# Redesigning a minibinder for a nucleotidyltransferase from Ignavibacterium album

The target is a nucleotidyltransferase from Ignavibacterium album, possibly just one domain of it. The binder is an 85-residue helical minibinder.

Target sequence: MKIDKEYILKFLRHNKNFLRKEFGVTEISLFGSFARGEETEDSDIDLFVDMPPDLHKLLSLIEFLENNLKRKIDIVRNREYLKQRLVRRIQEEKISA

Starting binder sequence: SAIEEVEKELEELEKQKGDPKAMKKKMEKIARAIIKNKSFSPSLRKASRKLLKLVKRMDPNKDSEIFADLAGDLAQLIGIEAEKQ

Here is the predicted structure of the unmutated complex.
């Protein structure tokens, strides 16, 4: 199955209410190679999320997304003390779902 | 107690800030210790199994910021477990 940023964004947008209710996700954005259109068959899907600090929900969210998108999911949860270089890179390339 | 032993390992994990390879190894050790000991709640043991699976596949050179986040979240969950005792 071919996965690109359009497929990922459509999936996230379609499931937005579910993600909010089940995992507390209030914002979710794609960044990294998929957002830049530079992905390979081995590329991870990089996501930037706003959600409460809840390890159970974070791990369940990753599991849900990996089961549905069939790719390794790397989540960066938005928090106050993230390294500024990472934040700037994410903000420059992110595409909001 | 088992909680106190895990809390000691968490303190050592904090000292390994800036060394993602060491943090990865320590997080795996902590997760395994929790999974193996039935005195921990089923909820914490289940989360620890999921955490171990995630940490094992992570690349310490690429995912360094995520380790600090996960370590903090794990510490919070262990603190909640300790309060129930």
């Amino acid at each position: 199955m071919k996965i690109d940023k359009e497929y990922i964004l459509k999936f996230l947008r379609h499931n937005k209410n579910f993600l909010r209710k089940e995992f507390g996700v209030t914002e979710i954005s794609l960044f990294g190679s998929f957002a830049r259109g530079e992905e390979t068959e081995d590329s991870d899907i990089d996501l930037f999320v706003d959600m409460p600090p809840d390890l159970h929900k974070l791990l369940s969210l990753i599991e849900f997304l990996e089961n549905n998108l069939k790719r390794k999911i790397d989540i960066v949860r938005n928090r106050e003390y993230l390294k500024q270089r990472l934040v700037r890179r994410i903000q420059e390339e992110k595409i909001s779902a | 107690s088992a909680i106190e032993e895990v809390e000691k390992e968490l303190e050592e994990l904090e000292k390994q800030k800036g060394d993602p390879k060491a943090m990865k190894k320590k997080m795996e050790k902590i997760a395994r210790a929790i999974i193996k000991n039935k005195s921990f709640s089923p909820s914490l043991r289940k989360a620890s199994r999921k955490l171990l699976k995630l940490v094992k596949r992570m690349d310490p050179n690429k995912d360094s910021e995520i380790f600090a986040d996960l370590a903090g979240d794990l510490a919070q969950l262990i603190g909640i477990e300790a309060e129930k005792q």

The structures here are modelled, and so are the effects on binding; none of it has been tested in the lab.

## The site

The binder lies on the target mainly through its helices 3 and 4 and the loop between them. The target's surface is mixed. One part is greasy, with Leu55, Leu58 and Leu59 around the polar ring of His56. Another is basic, with Lys72, Arg77, Arg79 and Lys83. Acidic residues lie among them: Asp44, Asp46, Glu63, Glu66 and Asp74.

In the starting design, binder Lys50 and Leu51 pack on Leu59, Arg57 pairs with Glu66 and Asp74, and Asp69 and Asp73 pair with the target's arginines. Each mutant below is compared with the baseline, the best design so far, and replaces it only if predicted to bind better.

## Position 69, beside the target's arginines

Does the Ile3Met/Asp69Asn mutant show enhanced predicted affinity over the baseline? Yes, enhanced, and it becomes the new baseline. Residue 3, on helix 1, has no steady target contact before or after. On helix 4, Asp69 packs on target Arg79 and forms a salt bridge with it; Asn69 keeps the packing and swaps the salt bridge for a hydrogen bond. Those contacts alone don't explain a gain, and the two mutations arrive together.

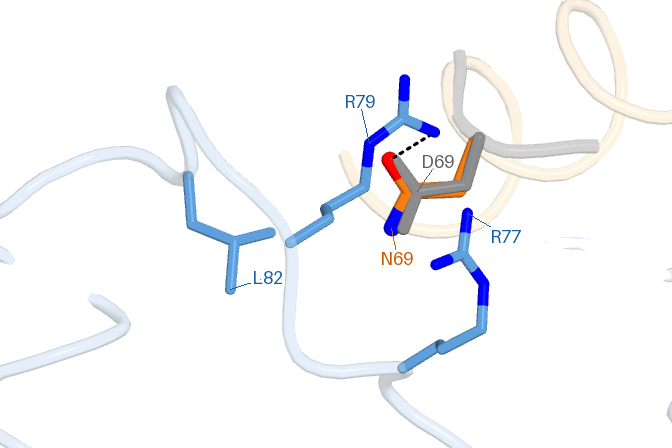
Asp69Asn beside target residues Arg77, Arg79 and Leu82, with the old side chain in gray, the new one in orange and the target in blue. Throughout, dashed lines are the polar contacts of just the one model drawn; the text counts only contacts that most of the models share.

Is Asn69Asp, which restores the original residue while keeping Met3, harmful or helpful to the modelled complex? Harmful, so the baseline stays. Asp69 regains a salt bridge, now with both Arg77 and Arg79, yet the prediction gets worse. This isolates position 69: asparagine is favored over aspartate here, although the contacts don't show why.

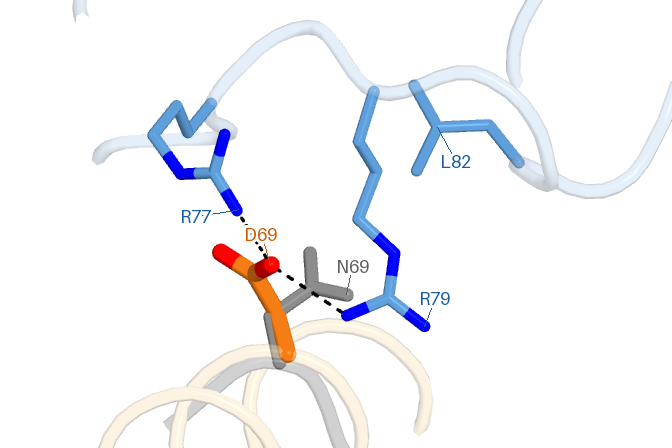
Asn69Asp beside target residues Arg77, Arg79 and Leu82.

## Charged anchors on helices 3 and 4

Where does the Leu51Ile/Arg57Ile mutant land relative to the baseline in predicted binding? Far below it, and it is dropped. Both residues are on helix 3. In the baseline, Leu51 packs on target Leu59, while Arg57 pairs with Glu66, packs on Lys72 and makes a backbone hydrogen bond to it. The mutant's model is too uncertain to assign new contacts. Isoleucine has no charge to offer Glu66, which probably hurts, but the share due to Leu51Ile can't be separated.

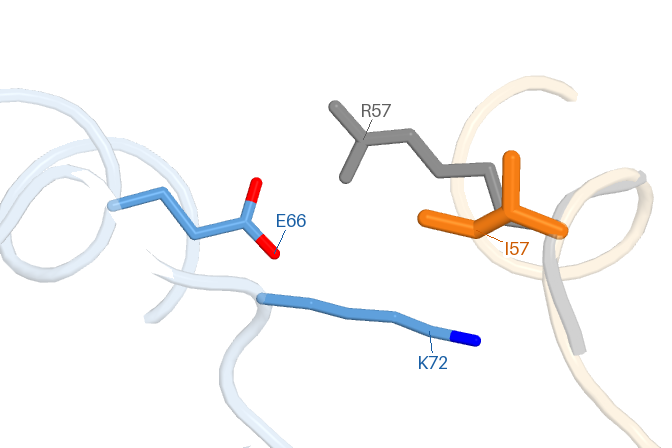
Arg57Ile laid onto the earlier design's pose, near target residues Glu66 and Lys72.

Can you tell me whether Asp73Trp improves or worsens predicted binding to the target? It worsens it, by a large margin, and the baseline stands. Asp73, on helix 4, packs on target Leu55 and forms a salt bridge with Arg77. With tryptophan, the modelled arrangement is no longer reliable. A likely reason is that tryptophan, large and uncharged, can't replace the salt bridge.

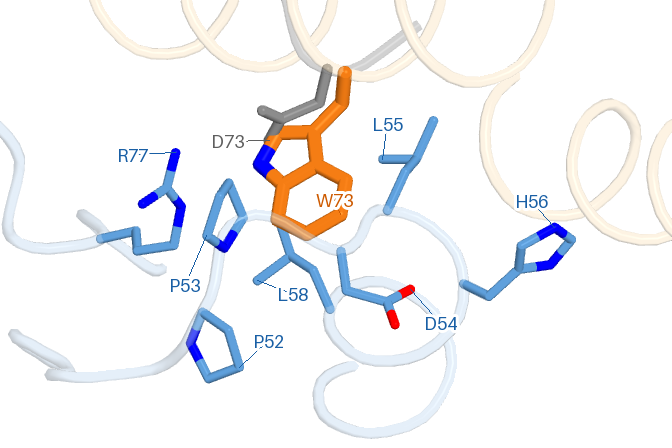
Asp73Trp laid onto the earlier design's pose, near target residues Asp54, Leu55, Leu58 and Arg77.

## Helix 3 and the ends of the loop

Verdict on Lys50Ser/Asp63Glu? Neutral by prediction, so the mutant isn't adopted. On helix 3, Lys50 packs on target Leu59 and pairs with target Glu63; Ser50 gives up both and packs on Leu55. In the loop, binder Asp63 sits close to target Asp74, an unfavorable pairing of like charges. The longer binder Glu63 is still near Asp74, and near Asp44 too, but gains a salt bridge with Lys72. Neighboring helix 3 residues also shift their packing among Leu55 and Leu59. The gains and losses may roughly cancel.

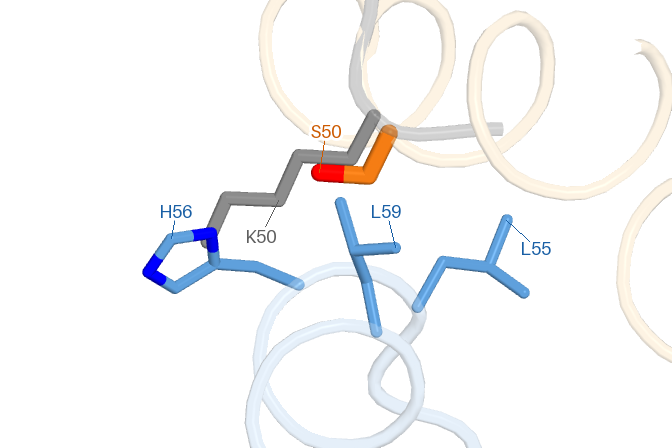
Lys50Ser near target residues Leu55, His56 and Leu59, with the old binder laid onto the new pose.

Does the Ser43Thr/Glu65Tyr mutant show enhanced predicted affinity over the baseline? No, diminished, and the baseline is unchanged. On helix 3, Ser43 hydrogen-bonds to target His56. At the start of helix 4, Glu65 packs on Lys83 and Leu86, and its side chain hydrogen-bonds to the backbone of Lys83. Neither new residue is placed with confidence. Tyrosine's lack of negative charge beside a lysine may contribute, but the pair doesn't show which mutation matters more.

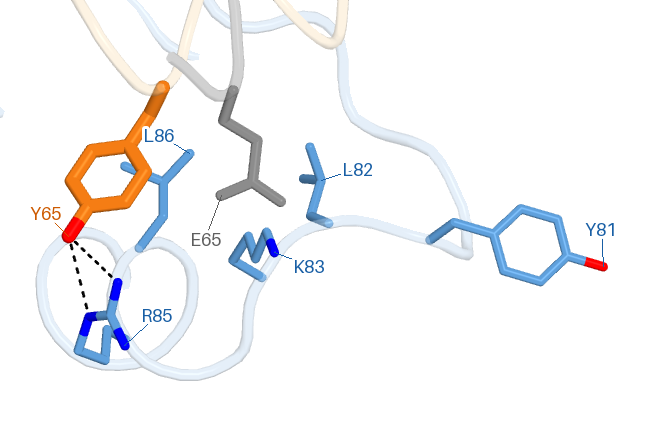
Glu65Tyr near target residues Leu82, Lys83 and Leu86.

Is Ala47Leu/Arg57Leu harmful or helpful to the modelled complex? Harmful, and by a lot; the baseline remains. Ala47 only grazes target His56 and Leu59, whereas Arg57 again brings its salt bridge to Glu66 and its contacts with Lys72. The new side chains have no dependable placement. As with isoleucine, leucine can't pair with Glu66, a plausible cause, though the bulkier residue 47 could share the blame.

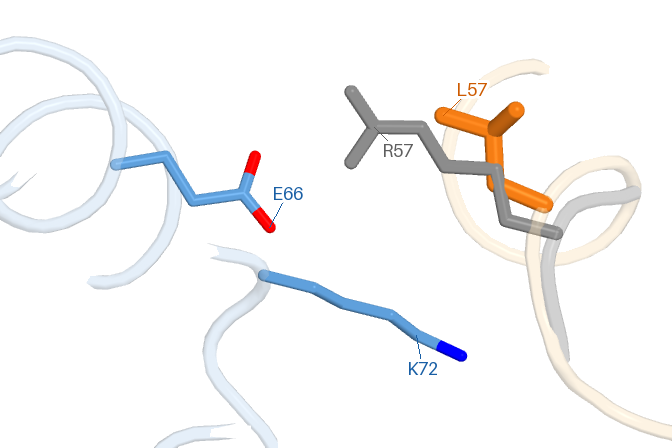
Arg57Leu near target residues Glu66 and Lys72.

## Helix 4 along the basic patch

Where does the Glu65Ser/Asn69Gln mutant land relative to the baseline in predicted binding? On par, so it isn't carried forward. Ser65 loses the side chain's contacts with Lys83 and Leu86, but its backbone hydrogen-bonds to Arg79. Gln69 packs on both Arg77 and Arg79, and its side chain hydrogen-bonds to the backbone of Arg77. The added contacts at 69 may offset those lost at 65.

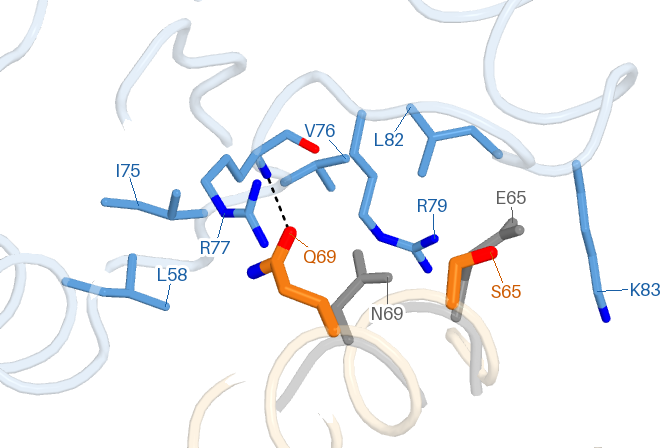
Glu65Ser and Asn69Gln near target residues Arg77, Arg79 and Lys83.

Can you tell me whether Ile66Ser/Asn69Ala improves or worsens predicted binding? Neither; it looks neutral, and the baseline stays. Ile66 packs on target Asp74, and Ser66 makes no steady contact. Asn69 hydrogen-bonds to Arg79 and packs on it, while Ala69 merely brushes it. Over on helix 3, Ala47 picks up packing on His56. The level result suggests that these lost contacts carry little weight, at least as a pair.

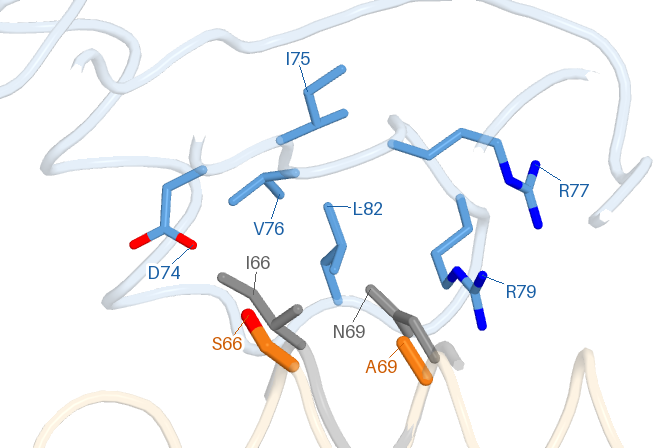
Ile66Ser and Asn69Ala near target residues Asp74, Arg77 and Arg79.

## Position 47, against His56

Verdict on Ala47Thr? Beneficial, by prediction, and the mutant becomes the baseline. Ala47 has only a light touch on target His56 and Leu59. Thr47 packs on Leu55 and His56 and hydrogen-bonds to His56, while Ser43 loses its own hydrogen bond to that histidine. Threonine probably suits the spot because it is slightly larger and has a hydroxyl, offering both greasy and polar contact. This mutation is made alone, so the gain is its own.

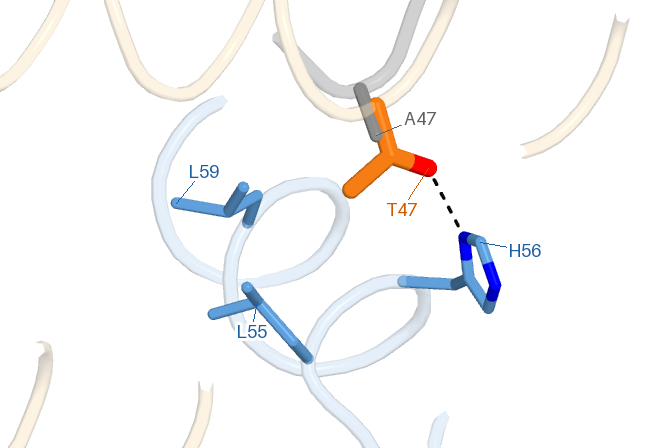
Ala47Thr near target residues Leu55, His56 and Leu59.

Does the Thr47Ser/Arg57Gln mutant show enhanced predicted affinity over the baseline? No, diminished, and Thr47 and Arg57 stay. Ser47 keeps the hydrogen bond and the packing on His56 but loses Leu55. Gln57 loses the salt bridge with Glu66 and the packing on Lys72, leaving a backbone hydrogen bond to Lys72. Uncharged glutamine can't replace the salt bridge, which may explain part of the drop; the smaller residue 47 may explain some too.

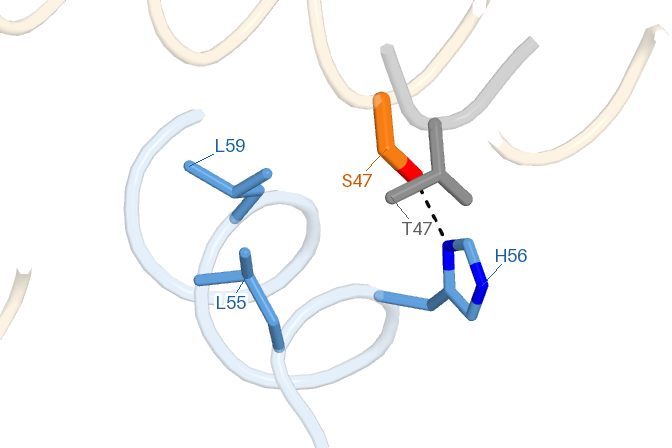
Thr47Ser near target residues Leu55, His56 and Leu59.

## Helix 4, from residue 73 to residue 77

Is Asp73Val harmful or helpful to the modelled complex? Harmful, with a large predicted loss, so Asp73 remains. In the current baseline it packs on Leu55 and pairs with both Arg77 and Arg79. Valine leaves the model without a trustworthy arrangement. It is much smaller than tryptophan but equally uncharged, so the missing negative charge is the likelier common cause.

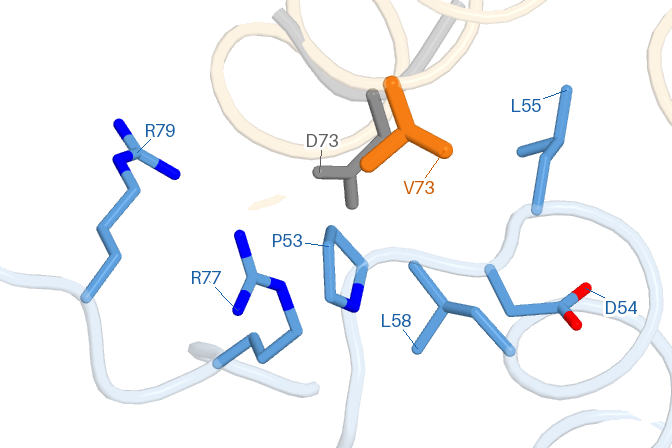
Asp73Val near target residues Leu55, Leu58, Arg77 and Arg79.

Where does the Ser41Thr/Leu77Tyr mutant land relative to the baseline in predicted binding? Above it, and it becomes the new baseline. Residue 41, in a loop, has no steady target contact either way. Leu77 packs on Leu55 and His56; Tyr77 packs on Asp54 and Leu55. Around it, Gln76 gains a side-chain hydrogen bond to Arg77 and Lys50 packs on His56, while Lys50 loses a hydrogen bond to Ser60. Tyrosine's large, partly polar ring may suit this mixed edge, though Ser41Thr isn't tested separately.

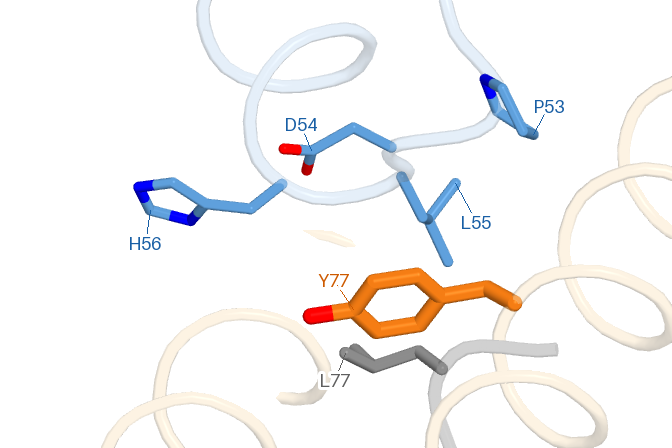
Leu77Tyr near target residues Asp54, Leu55 and His56.

## The loop between helices 3 and 4

Can you tell me whether Asp63Lys/Glu65Asp improves or worsens predicted binding? It improves it, and the mutant becomes the baseline. Binder Asp63 pairs with target Lys72 but lies close to Asp44 and Asp74, which share its charge. Lys63 instead forms salt bridges with Asp46 and Asp74. At position 65, aspartate keeps glutamate's salt bridge with Lys83. Turning repulsion into attraction at 63 is a likely reason for the gain, though the mutations are not separated.

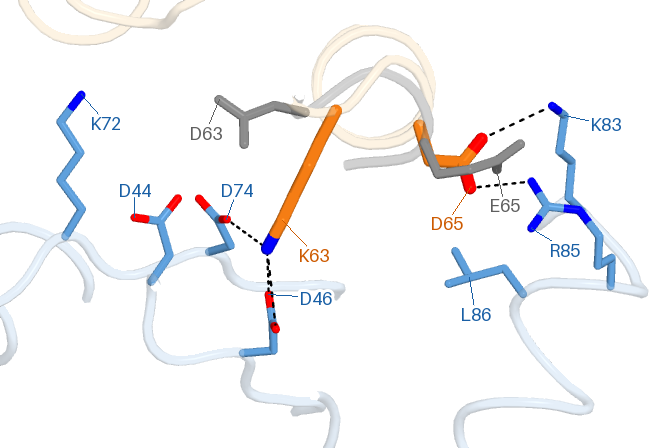
Asp63Lys and Glu65Asp near target residues Asp46, Asp74 and Lys83.

Verdict on Met58Leu? Neutral in the predictions, so Met58 stays. This loop residue has no steady target contact as methionine or as leucine. Swapping one greasy side chain for another away from the interface would be expected to change little.

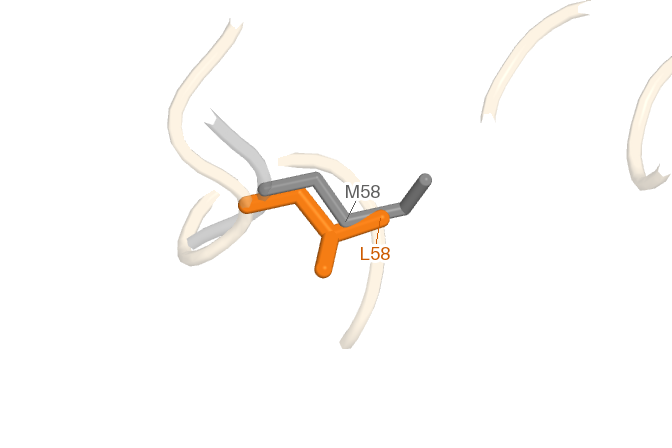
Met58Leu in the binder's loop, with no target residue close enough to be drawn.

## The far part of helix 4

Does the Gly72Ala/Glu83Ala mutant show enhanced predicted affinity over the baseline? No, diminished, and it is not kept. Residue 72 just grazes Arg79 before and after, and residue 83 has no steady contact in either form. The changes appear nearby: Asn69 loses its backbone hydrogen bond to Arg79, and Asp73 loses its salt bridge with Arg79 and its packing on Leu58. Those losses fit the weaker prediction, but not which mutation causes them.

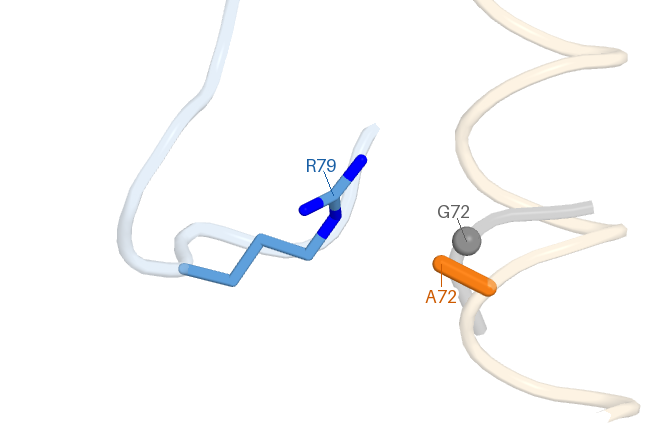
Gly72Ala near target residue Arg79.

## The final design

The overall best is the mutant that introduced Lys63 and Asp65. It differs from the start by Ile3Met, Ser41Thr, Ala47Thr, Asp63Lys, Glu65Asp, Asp69Asn and Leu77Tyr, and is predicted to bind far better, with a confidently modelled interface.

Final binder sequence: SAMEEVEKELEELEKQKGDPKAMKKKMEKIARAIIKNKSFTPSLRKTSRKLLKLVKRMDPNKKSDIFANLAGDLAQYIGIEAEKQ

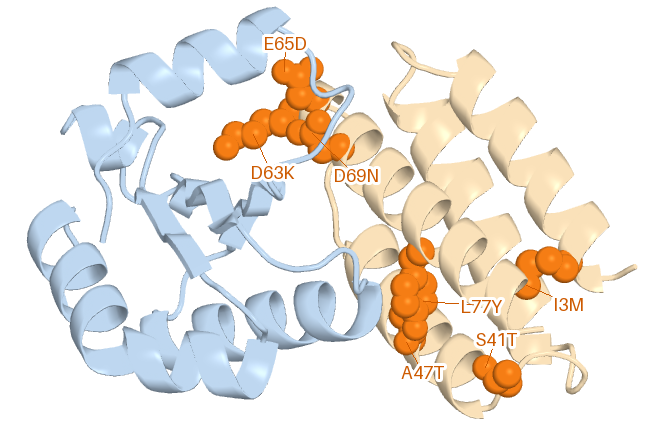
The whole final complex, with the target in pale blue, the binder in pale orange and the side chains that differ from the start as orange spheres.

## What this target wants from a binder

The predictions favor matching the target's charges. Position 73 needs a negative side chain for Arg77 and Arg79; both uncharged replacements are predicted to be far worse. Position 57 appears to want arginine for Glu66: isoleucine, leucine and glutamine all come with losses, though always alongside another mutation. Position 63 seems to suit lysine, near Asp46 and Asp74, better than an acid.

On the greasier side, position 47 favors threonine, small but able to both pack and hydrogen-bond, against Leu55 and His56. Position 77 probably favors tyrosine beside Asp54 and Leu55, and leucine at 51 is a sensible choice to keep against Leu59.

Other positions look more forgiving. At 69, asparagine is favored over aspartate, while glutamine and alanine appear tolerable in paired tests. At 65, a short acid can hold Lys83 and serine may be tolerated, but tyrosine is a risk. What the predictions most advise against is putting uncharged side chains where the binder pairs with the target's charges, or acids beside its aspartates. They also caution that more contacts don't always mean a better design.